Redesigning a Minibinder Against Thioredoxin from Wolinella succinogenes

The target is thioredoxin from Wolinella succinogenes, and the binder is a minibinder of 90 residues.

Target sequence: MRFFGVGAALFLALWLGGCNPQGVALGESAPEISTKNLQGEAVKLENYRGKAVVLRFWAKGCASCVKEMPFLEELWREHEEELVILAINAQDSSREMEAFKEQYHLGYPLLKDDLDITTKRYGVVAIPTMFLIDKEGRLRDKIYGEQPWASTRGRILGIL
Starting binder sequence: SEEEEKEIEEAVKFLEKKLSEEELEEIRKYAGNKITFLYAGFLFVAERIKEGGGKNAEKYKKILEVLAKVLKKYKRYKPFVEAYLEELEQ

Folding the sequences together gives this model.
Amino acid sequence: MRFFGVGAALFLALWLGGCNPQGVALGESAPEISTKNLQGEAVKLENYRGKAVVLRFWAKGCASCVKEMPFLEELWREHEEELVILAINAQDSSREMEAFKEQYHLGYPLLKDDLDITTKRYGVVAIPTMFLIDKEGRLRDKIYGEQPWASTRGRILGIL
Amino acid sequence: SEEEEKEIEEAVKFLEKKLSEEELEEIRKYAGNKITFLYAGFLFVAERIKEGGGKNAEKYKKILEVLAKVLKKYKRYKPFVEAYLEELEQ
């Protein structure tokens, strides 16, 4: 397991009174996403008001992204009424993601980020990265890189 | 099923007997229930084997075999387990 330190982005925010320097501010409305499901239909954050949302940026070639999936699937199934997971992928084709979803029996949505629009809007420079959005659509947390699952799990449960 | 739950419980006890408390504490950081504990244990020993295993290599390989056999019975774990086992063969 890799070291889990306070991320560099957190230290940069100290100069700005807690604002995220990537333009995604904690405590404010999460920026809208520009993604499509595997059927090509637009998926918007607005549609999930009333539930906590995890935005998870991933790719099939990201080993640490893939290793975490069974933990995330279990948590999501335990809390389906309160929790939505939107797994956003800018690297793989929709066809590759569809095959992956079927092969790995993933229940939560896999979304395509064409032209990296949502990835850039959220300032994602590495994967895995998660954004935790509360039931009112406010950005509460960013989980950067590989973290112990108990820590990630606790942070997700904290916004339900 | 009741039979599946018993198998999971036996695998948990097997893992708890084979690993030190320090190792078990590290694995517990990833668990939310018994089956995720087994999956975390599988990943833990697999990573150690990938790094060479040290003097625990034979112990970790035995644990890997036991946990993989149990986890492969669950469709939502089987493909992840198989993919990681294939990676270890490299």

Nothing here was measured: the structures were modelled, and effects on binding were judged in silico from a model's score for the interface.

The first variant combined the mutations R76D, in a binder loop, and A83I, on the binder's helix 5. It was far inferior to the starting design by the score, so the starting design remained the current lead. R76 had rested against the target's E73 and R77, with its positive charge close to that of R77. D76 was instead modelled in a salt bridge with R77, while residue 83 touched the target's Y104 only lightly, as either alanine or isoleucine. These contacts do not explain the drop, and the pair leaves open which mutation was responsible.

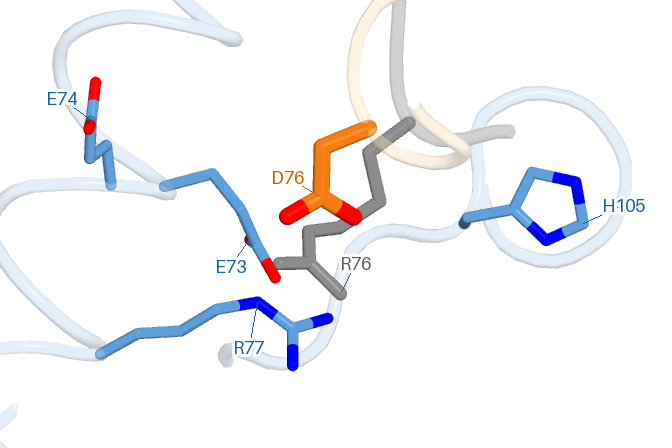
Close-up of R76D near the target's E73, E74, R77 and H105, with the old side chain in gray, the new one in orange and the target's residues in blue. The close-ups each come from a single predicted structure, whose polar contacts are dashed; some don't hold up in repeat predictions, and the text doesn't count them.

The next variant carried Y39I and L43A, both on helix 3 of the binder. Predicted binding was much weaker, and the current lead was kept. In the lead, the Y39 side chain hydrogen-bonded to the backbone of the target's K67 and lay against P70 and F71, while L43 covered K67 and F71. The model could not place the variant with confidence, so no new contacts can be described. A likely reason is lost polar and nonpolar contact, since isoleucine cannot form the tyrosine's side-chain hydrogen bond and alanine is much smaller than leucine. The two effects cannot be separated.

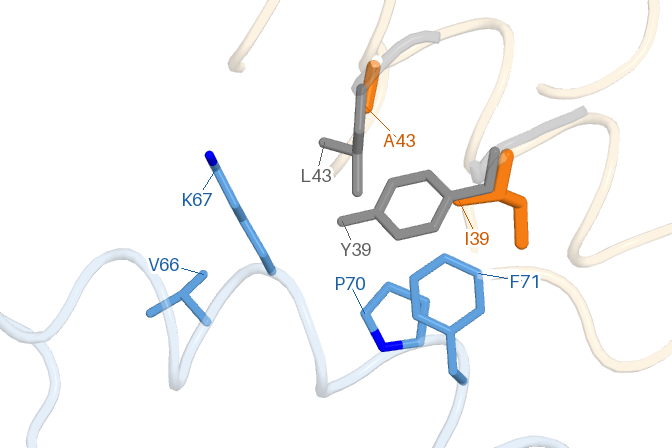
Close-up of Y39I and L43A beside the target's V66, K67, P70 and F71.

E47I, on helix 3, was then paired with R76E, in the loop. This variant was expected to reduce affinity greatly, and neither mutation was carried forward. E47 had made only slight contact with the target's K67, and R76 had the same neighbors as before, E73 and R77. The binding pose became uncertain. Isoleucine gives up a negative charge near the positive K67, which may have hurt, but that contact was small to begin with and the share of each mutation is unknown.

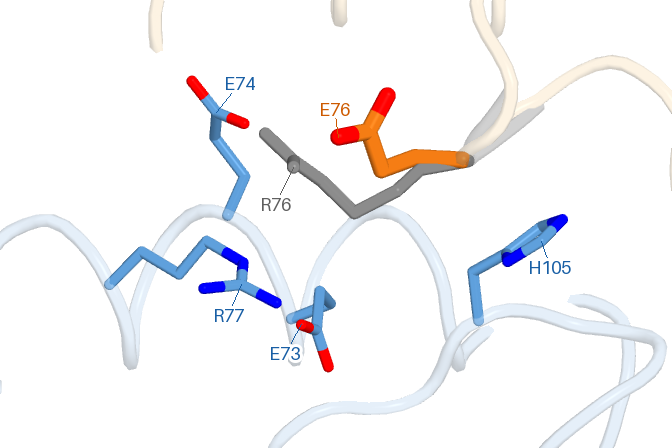
Close-up of R76E near the target's E73, E74, R77 and H105.

Another variant joined Y39D on helix 3 to F80I on helix 5. By the score it was far inferior to the current lead, which stayed in place. Y39 had supplied its hydrogen bond to the K67 backbone and its contact with P70 and F71. F80 had been buried among the target's V66, M69, P70 and Y104. No reliable pose was predicted for the variant. Aspartate puts a charge where an aromatic ring had met nonpolar side chains, a plausible source of trouble, although F80I may have contributed as well.

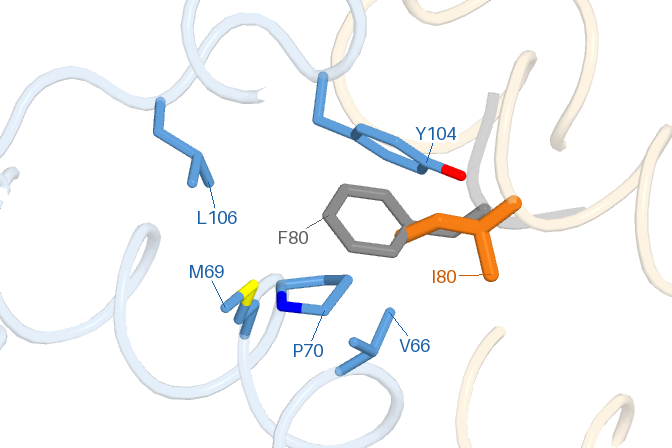
Close-up of F80I, laid onto the earlier design's pose, with the target's V66, M69, P70, Y104 and L106.

L43M was tested alone, on the face of helix 3 that meets the target. Predicted binding was weaker, though not drastically so, and L43 was retained. Leucine and methionine were both modelled against the target's K67 and F71, so the listed contacts do not account for the loss. Methionine's more flexible chain may be costlier to hold in place, but that is only an inference.

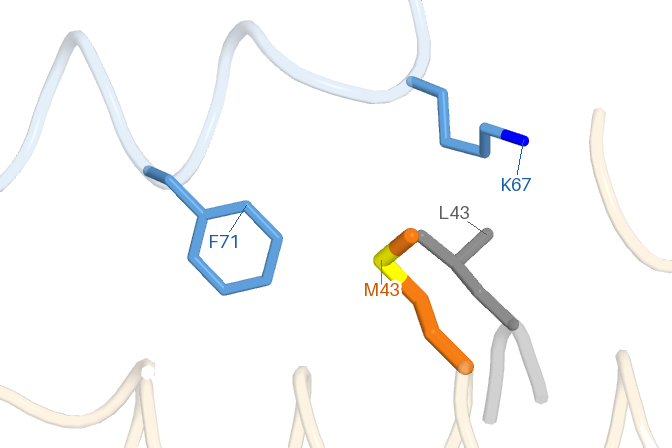
Close-up of L43M against the target's K67 and F71.

The variant with Y39M on helix 3 and R76V in the loop came next. It was expected to reduce affinity, and the current lead did not change. M39 still lay against the target's P70 and F71, but the side-chain hydrogen bond to the K67 backbone was gone. V76 touched E73 and E74 where R76 had touched E73 and R77. Around them, F80 gained contact with L106, while A40 lost F71, K75 lost H105 and P79 lost Q103. The missing hydrogen bond is a reasonable partial explanation, because methionine can fill space but cannot replace the tyrosine's hydroxyl. The part played by R76V remains unclear.

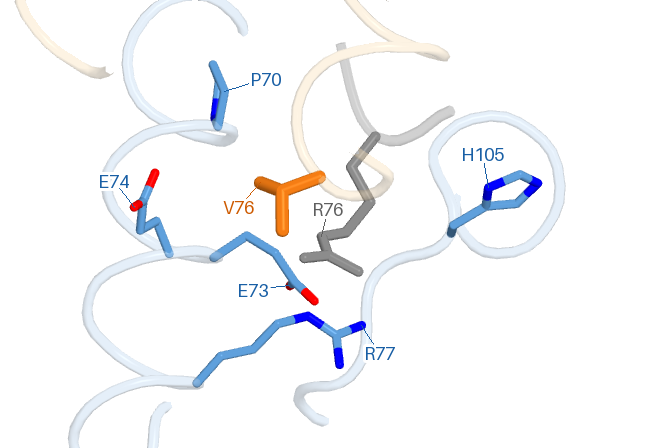
Close-up of R76V near the target's P70, E73, E74, R77 and H105.

F80K changed a single residue on helix 5. Predicted binding was far weaker, and F80 stayed. The phenylalanine had sat against the target's V66, M69, P70 and Y104, a largely nonpolar group. With lysine there, the model no longer gave a dependable pose. The probable reason is that a charged side chain is poorly suited to surroundings that had held an aromatic ring. No other mutation was present to share the blame.

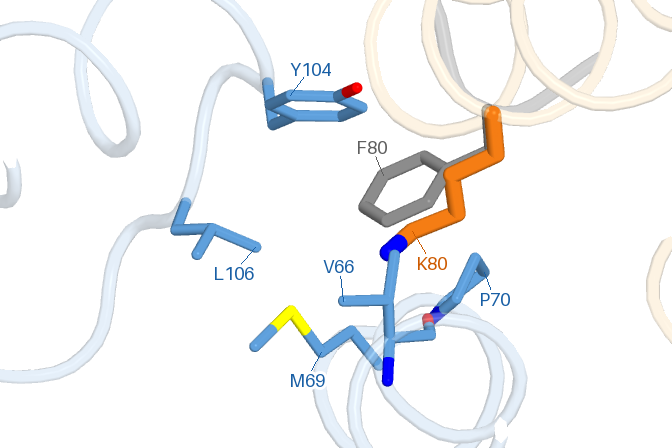
Close-up of F80K, laid onto the earlier design's pose, with the target's V66, M69, P70, Y104 and L106.

E26D, on helix 2, shortened an acidic side chain while keeping its charge. The variant was about equal to the current lead by the score, and E26 was kept. Neither glutamate nor aspartate made a steady contact with the target. That fits the flat result: a small change away from the interface had little to disturb.

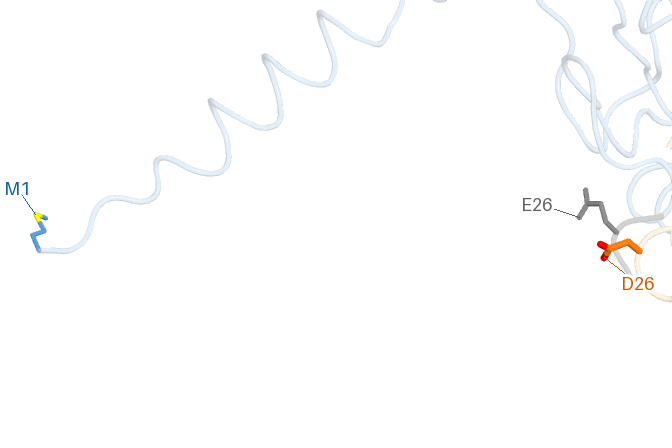
Close-up of E26D, with the target's M1 drawn.

Next, I27V on helix 2 was combined with Y84V on helix 5. This variant was superior by the score and became the current lead, so both mutations were carried forward. Residue 27 had no steady target contact before or after. Y84 had rested on the target's K67, which V84 only grazed. Elsewhere, R76 gained a salt bridge with E74, and the binder's E87 gained one with K67. Removing the bulky tyrosine may have made room for E87 to pair with K67, but the two mutations were not tested apart.

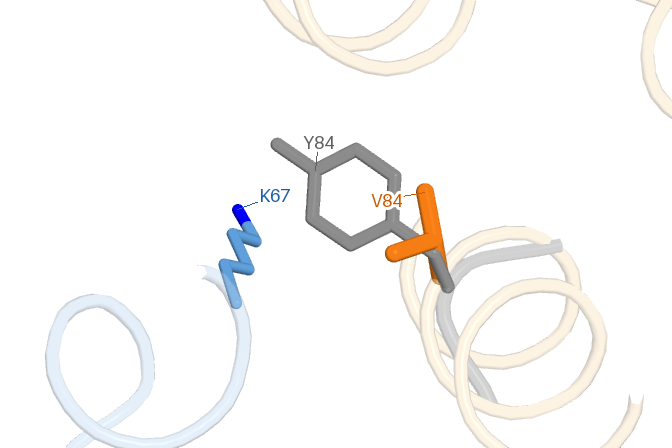
Close-up of Y84V beside the target's K67.

K29Y altered helix 2 at a position where the binder's own backbone met the target. Predicted binding was far weaker, and K29 was retained. In the current lead, the backbone of K29 hydrogen-bonded with the backbones of W149 and A150, and its side chain lay against P148. Y29 kept only a contact with A150. The loss of those backbone hydrogen bonds probably contributed, perhaps because the bulkier aromatic side chain did not fit the same arrangement.

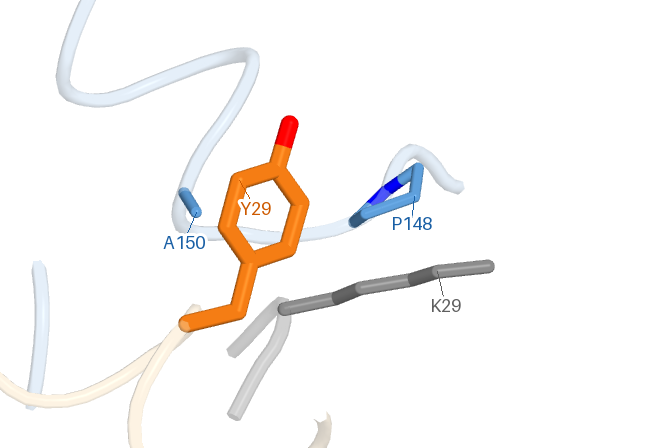
Close-up of K29Y near the target's P148 and A150.

The following variant carried Y30R on helix 2 and A31S in the loop after it. It was roughly level with the current lead, which was left unchanged. Y30 had touched the target's F71, P148 and W149, whereas R30 kept only F71. S31 made slight contact with W149, and the binder's E47 now lay close to the like-charged E146. Fewer contacts at position 30 did not bring a clear penalty, which suggests that the tyrosine's contacts were not essential there.

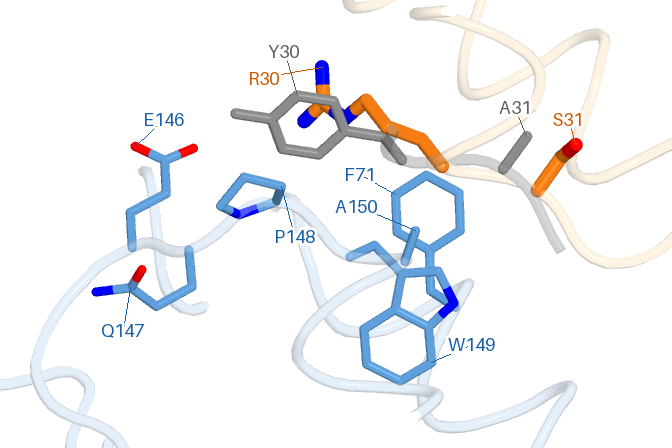
Close-up of Y30R and A31S among the target's F71, E146, Q147, P148, W149 and A150.

A83F placed a large aromatic side chain on helix 5. It was expected to enhance affinity, and the variant became the current lead. A83 had only grazed the target's Y104, while F83 reached A63, V66 and K67. The simplest inference is that the larger nonpolar side chain covered surface that alanine was too small to reach. As this was the only change, the predicted gain belongs to it.

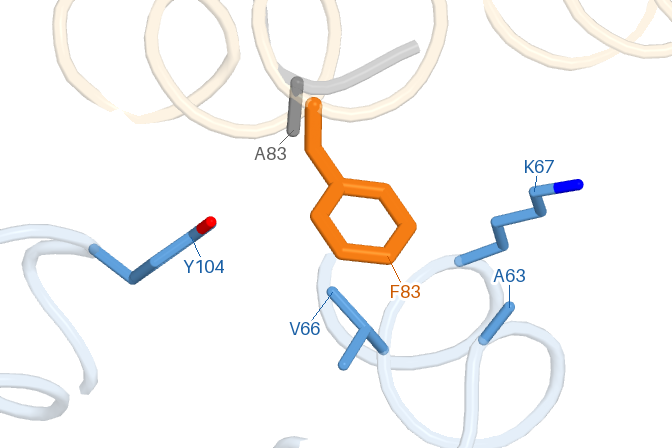
Close-up of A83F with the target's A63, V66, K67 and Y104.

Y30N on helix 2 was then paired with G32S in the neighboring loop. Predicted binding was stronger, and both mutations entered the current lead. Y30 had lain against F71, P148 and W149. The N30 side chain instead hydrogen-bonded to the backbones of W149 and A150 and still touched W149. S32 came lightly against E78 and R153, while K29 lost its backbone hydrogen bond with A150. The new polar contacts of N30 may have more than offset that loss, but the contribution of G32S was not isolated.

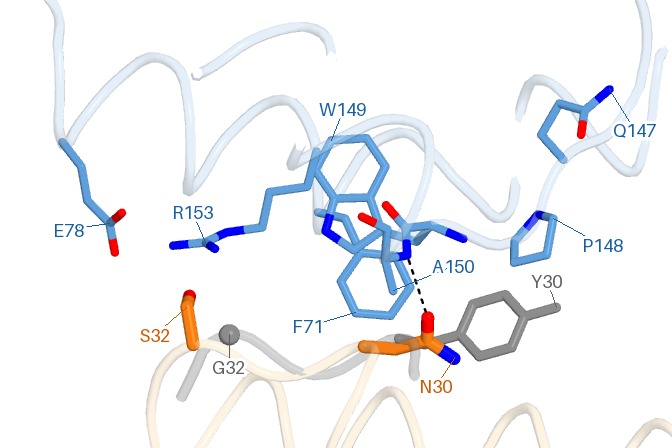
Close-up of Y30N and G32S near the target's F71, E78, Q147, P148, W149, A150 and R153.

T36S on helix 3 and G53N in a loop were tried together. The score was essentially unchanged, and neither mutation was adopted. T36 had touched the target's F71 and E74, whereas S36 kept only F71. Residue 53 had no steady target contact in either form. The methyl group lost from threonine is small, which may be why the effect was too.

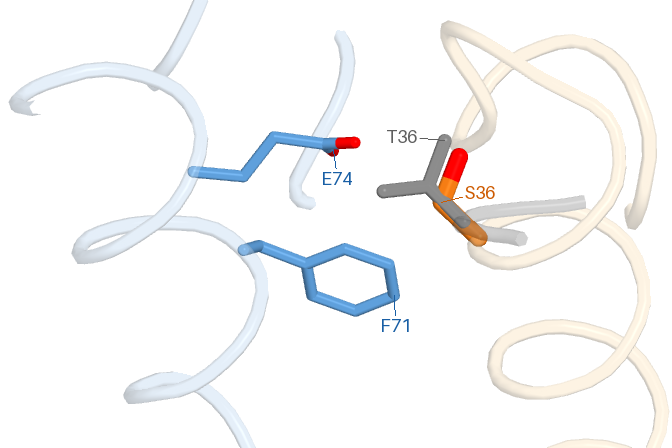
Close-up of T36S beside the target's F71 and E74.

P79Q changed the binder's helix 5 near the target's Q103 and Y104. The variant matched the current lead closely by the score, and P79 was kept. Both side chains touched Q103 and Y104, and Q79 added a hydrogen bond to Q103. That extra bond brought no clear predicted gain, perhaps because it was offset by costs the contacts do not show.

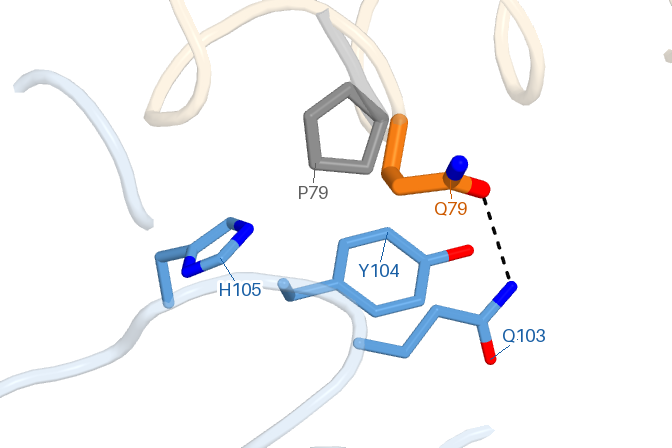
Close-up of P79Q near the target's Q103, Y104 and H105.

The best design overall was therefore the one that took in Y30N and G32S, on top of I27V, Y84V and A83F. Its predicted binding was far stronger than that of the starting design, and its modelled interface was confident.

Best binder sequence: SEEEEKEIEEAVKFLEKKLSEEELEEVRKNASNKITFLYAGFLFVAERIKEGGGKNAEKYKKILEVLAKVLKKYKRYKPFVEFVLEELEQ

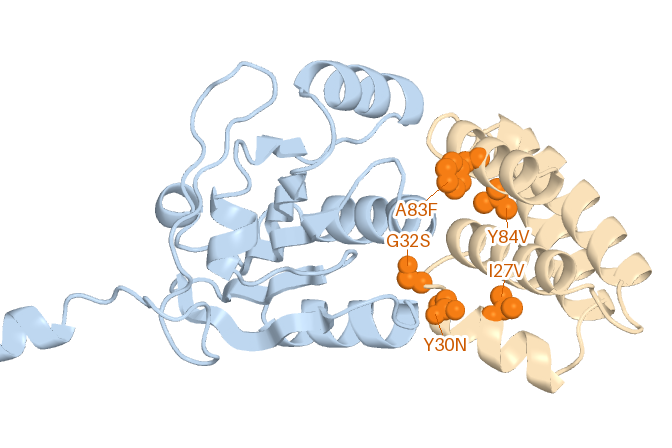
The whole complex, with the target in pale blue, the binder in pale orange and the side chains that differ from the starting design as orange spheres.

For this target, the predictions favor a nonpolar core with polar contacts at its edges. On the binder's helix 5, position 80 needs a large aromatic side chain against V66, M69, P70 and Y104. Lysine alone was predicted to be very damaging there, and isoleucine appeared only in a failed pair. Position 83 favors phenylalanine over alanine; isoleucine's failure came alongside R76D, so it remains unsettled.

On helix 3, L43 is the best choice seen against K67 and F71, as even methionine was predicted to be weaker. Y39 combines nonpolar contact with a hydrogen bond to the K67 backbone. Isoleucine, aspartate and methionine all accompanied losses there, though always with a second mutation. T36 seems more tolerant.

Near W149 and A150, the predictions favor a small polar side chain at position 30, where asparagine did well together with G32S. They warn against tyrosine at position 29. Close to K67, an acidic residue at 87 is a sensible partner, and valine at 84 is compatible with it. Position 79 accepts proline or glutamine about equally.

R76 is best left alone for now. Aspartate, glutamate and valine all came in losing pairs, so the case for arginine is suggestive rather than proven, and the salt bridge from D76 shows that one attractive contact does not guarantee a better predicted binder. The main things to avoid are charge in the nonpolar core, loss of side-chain volume there, and bulk that disturbs backbone pairing.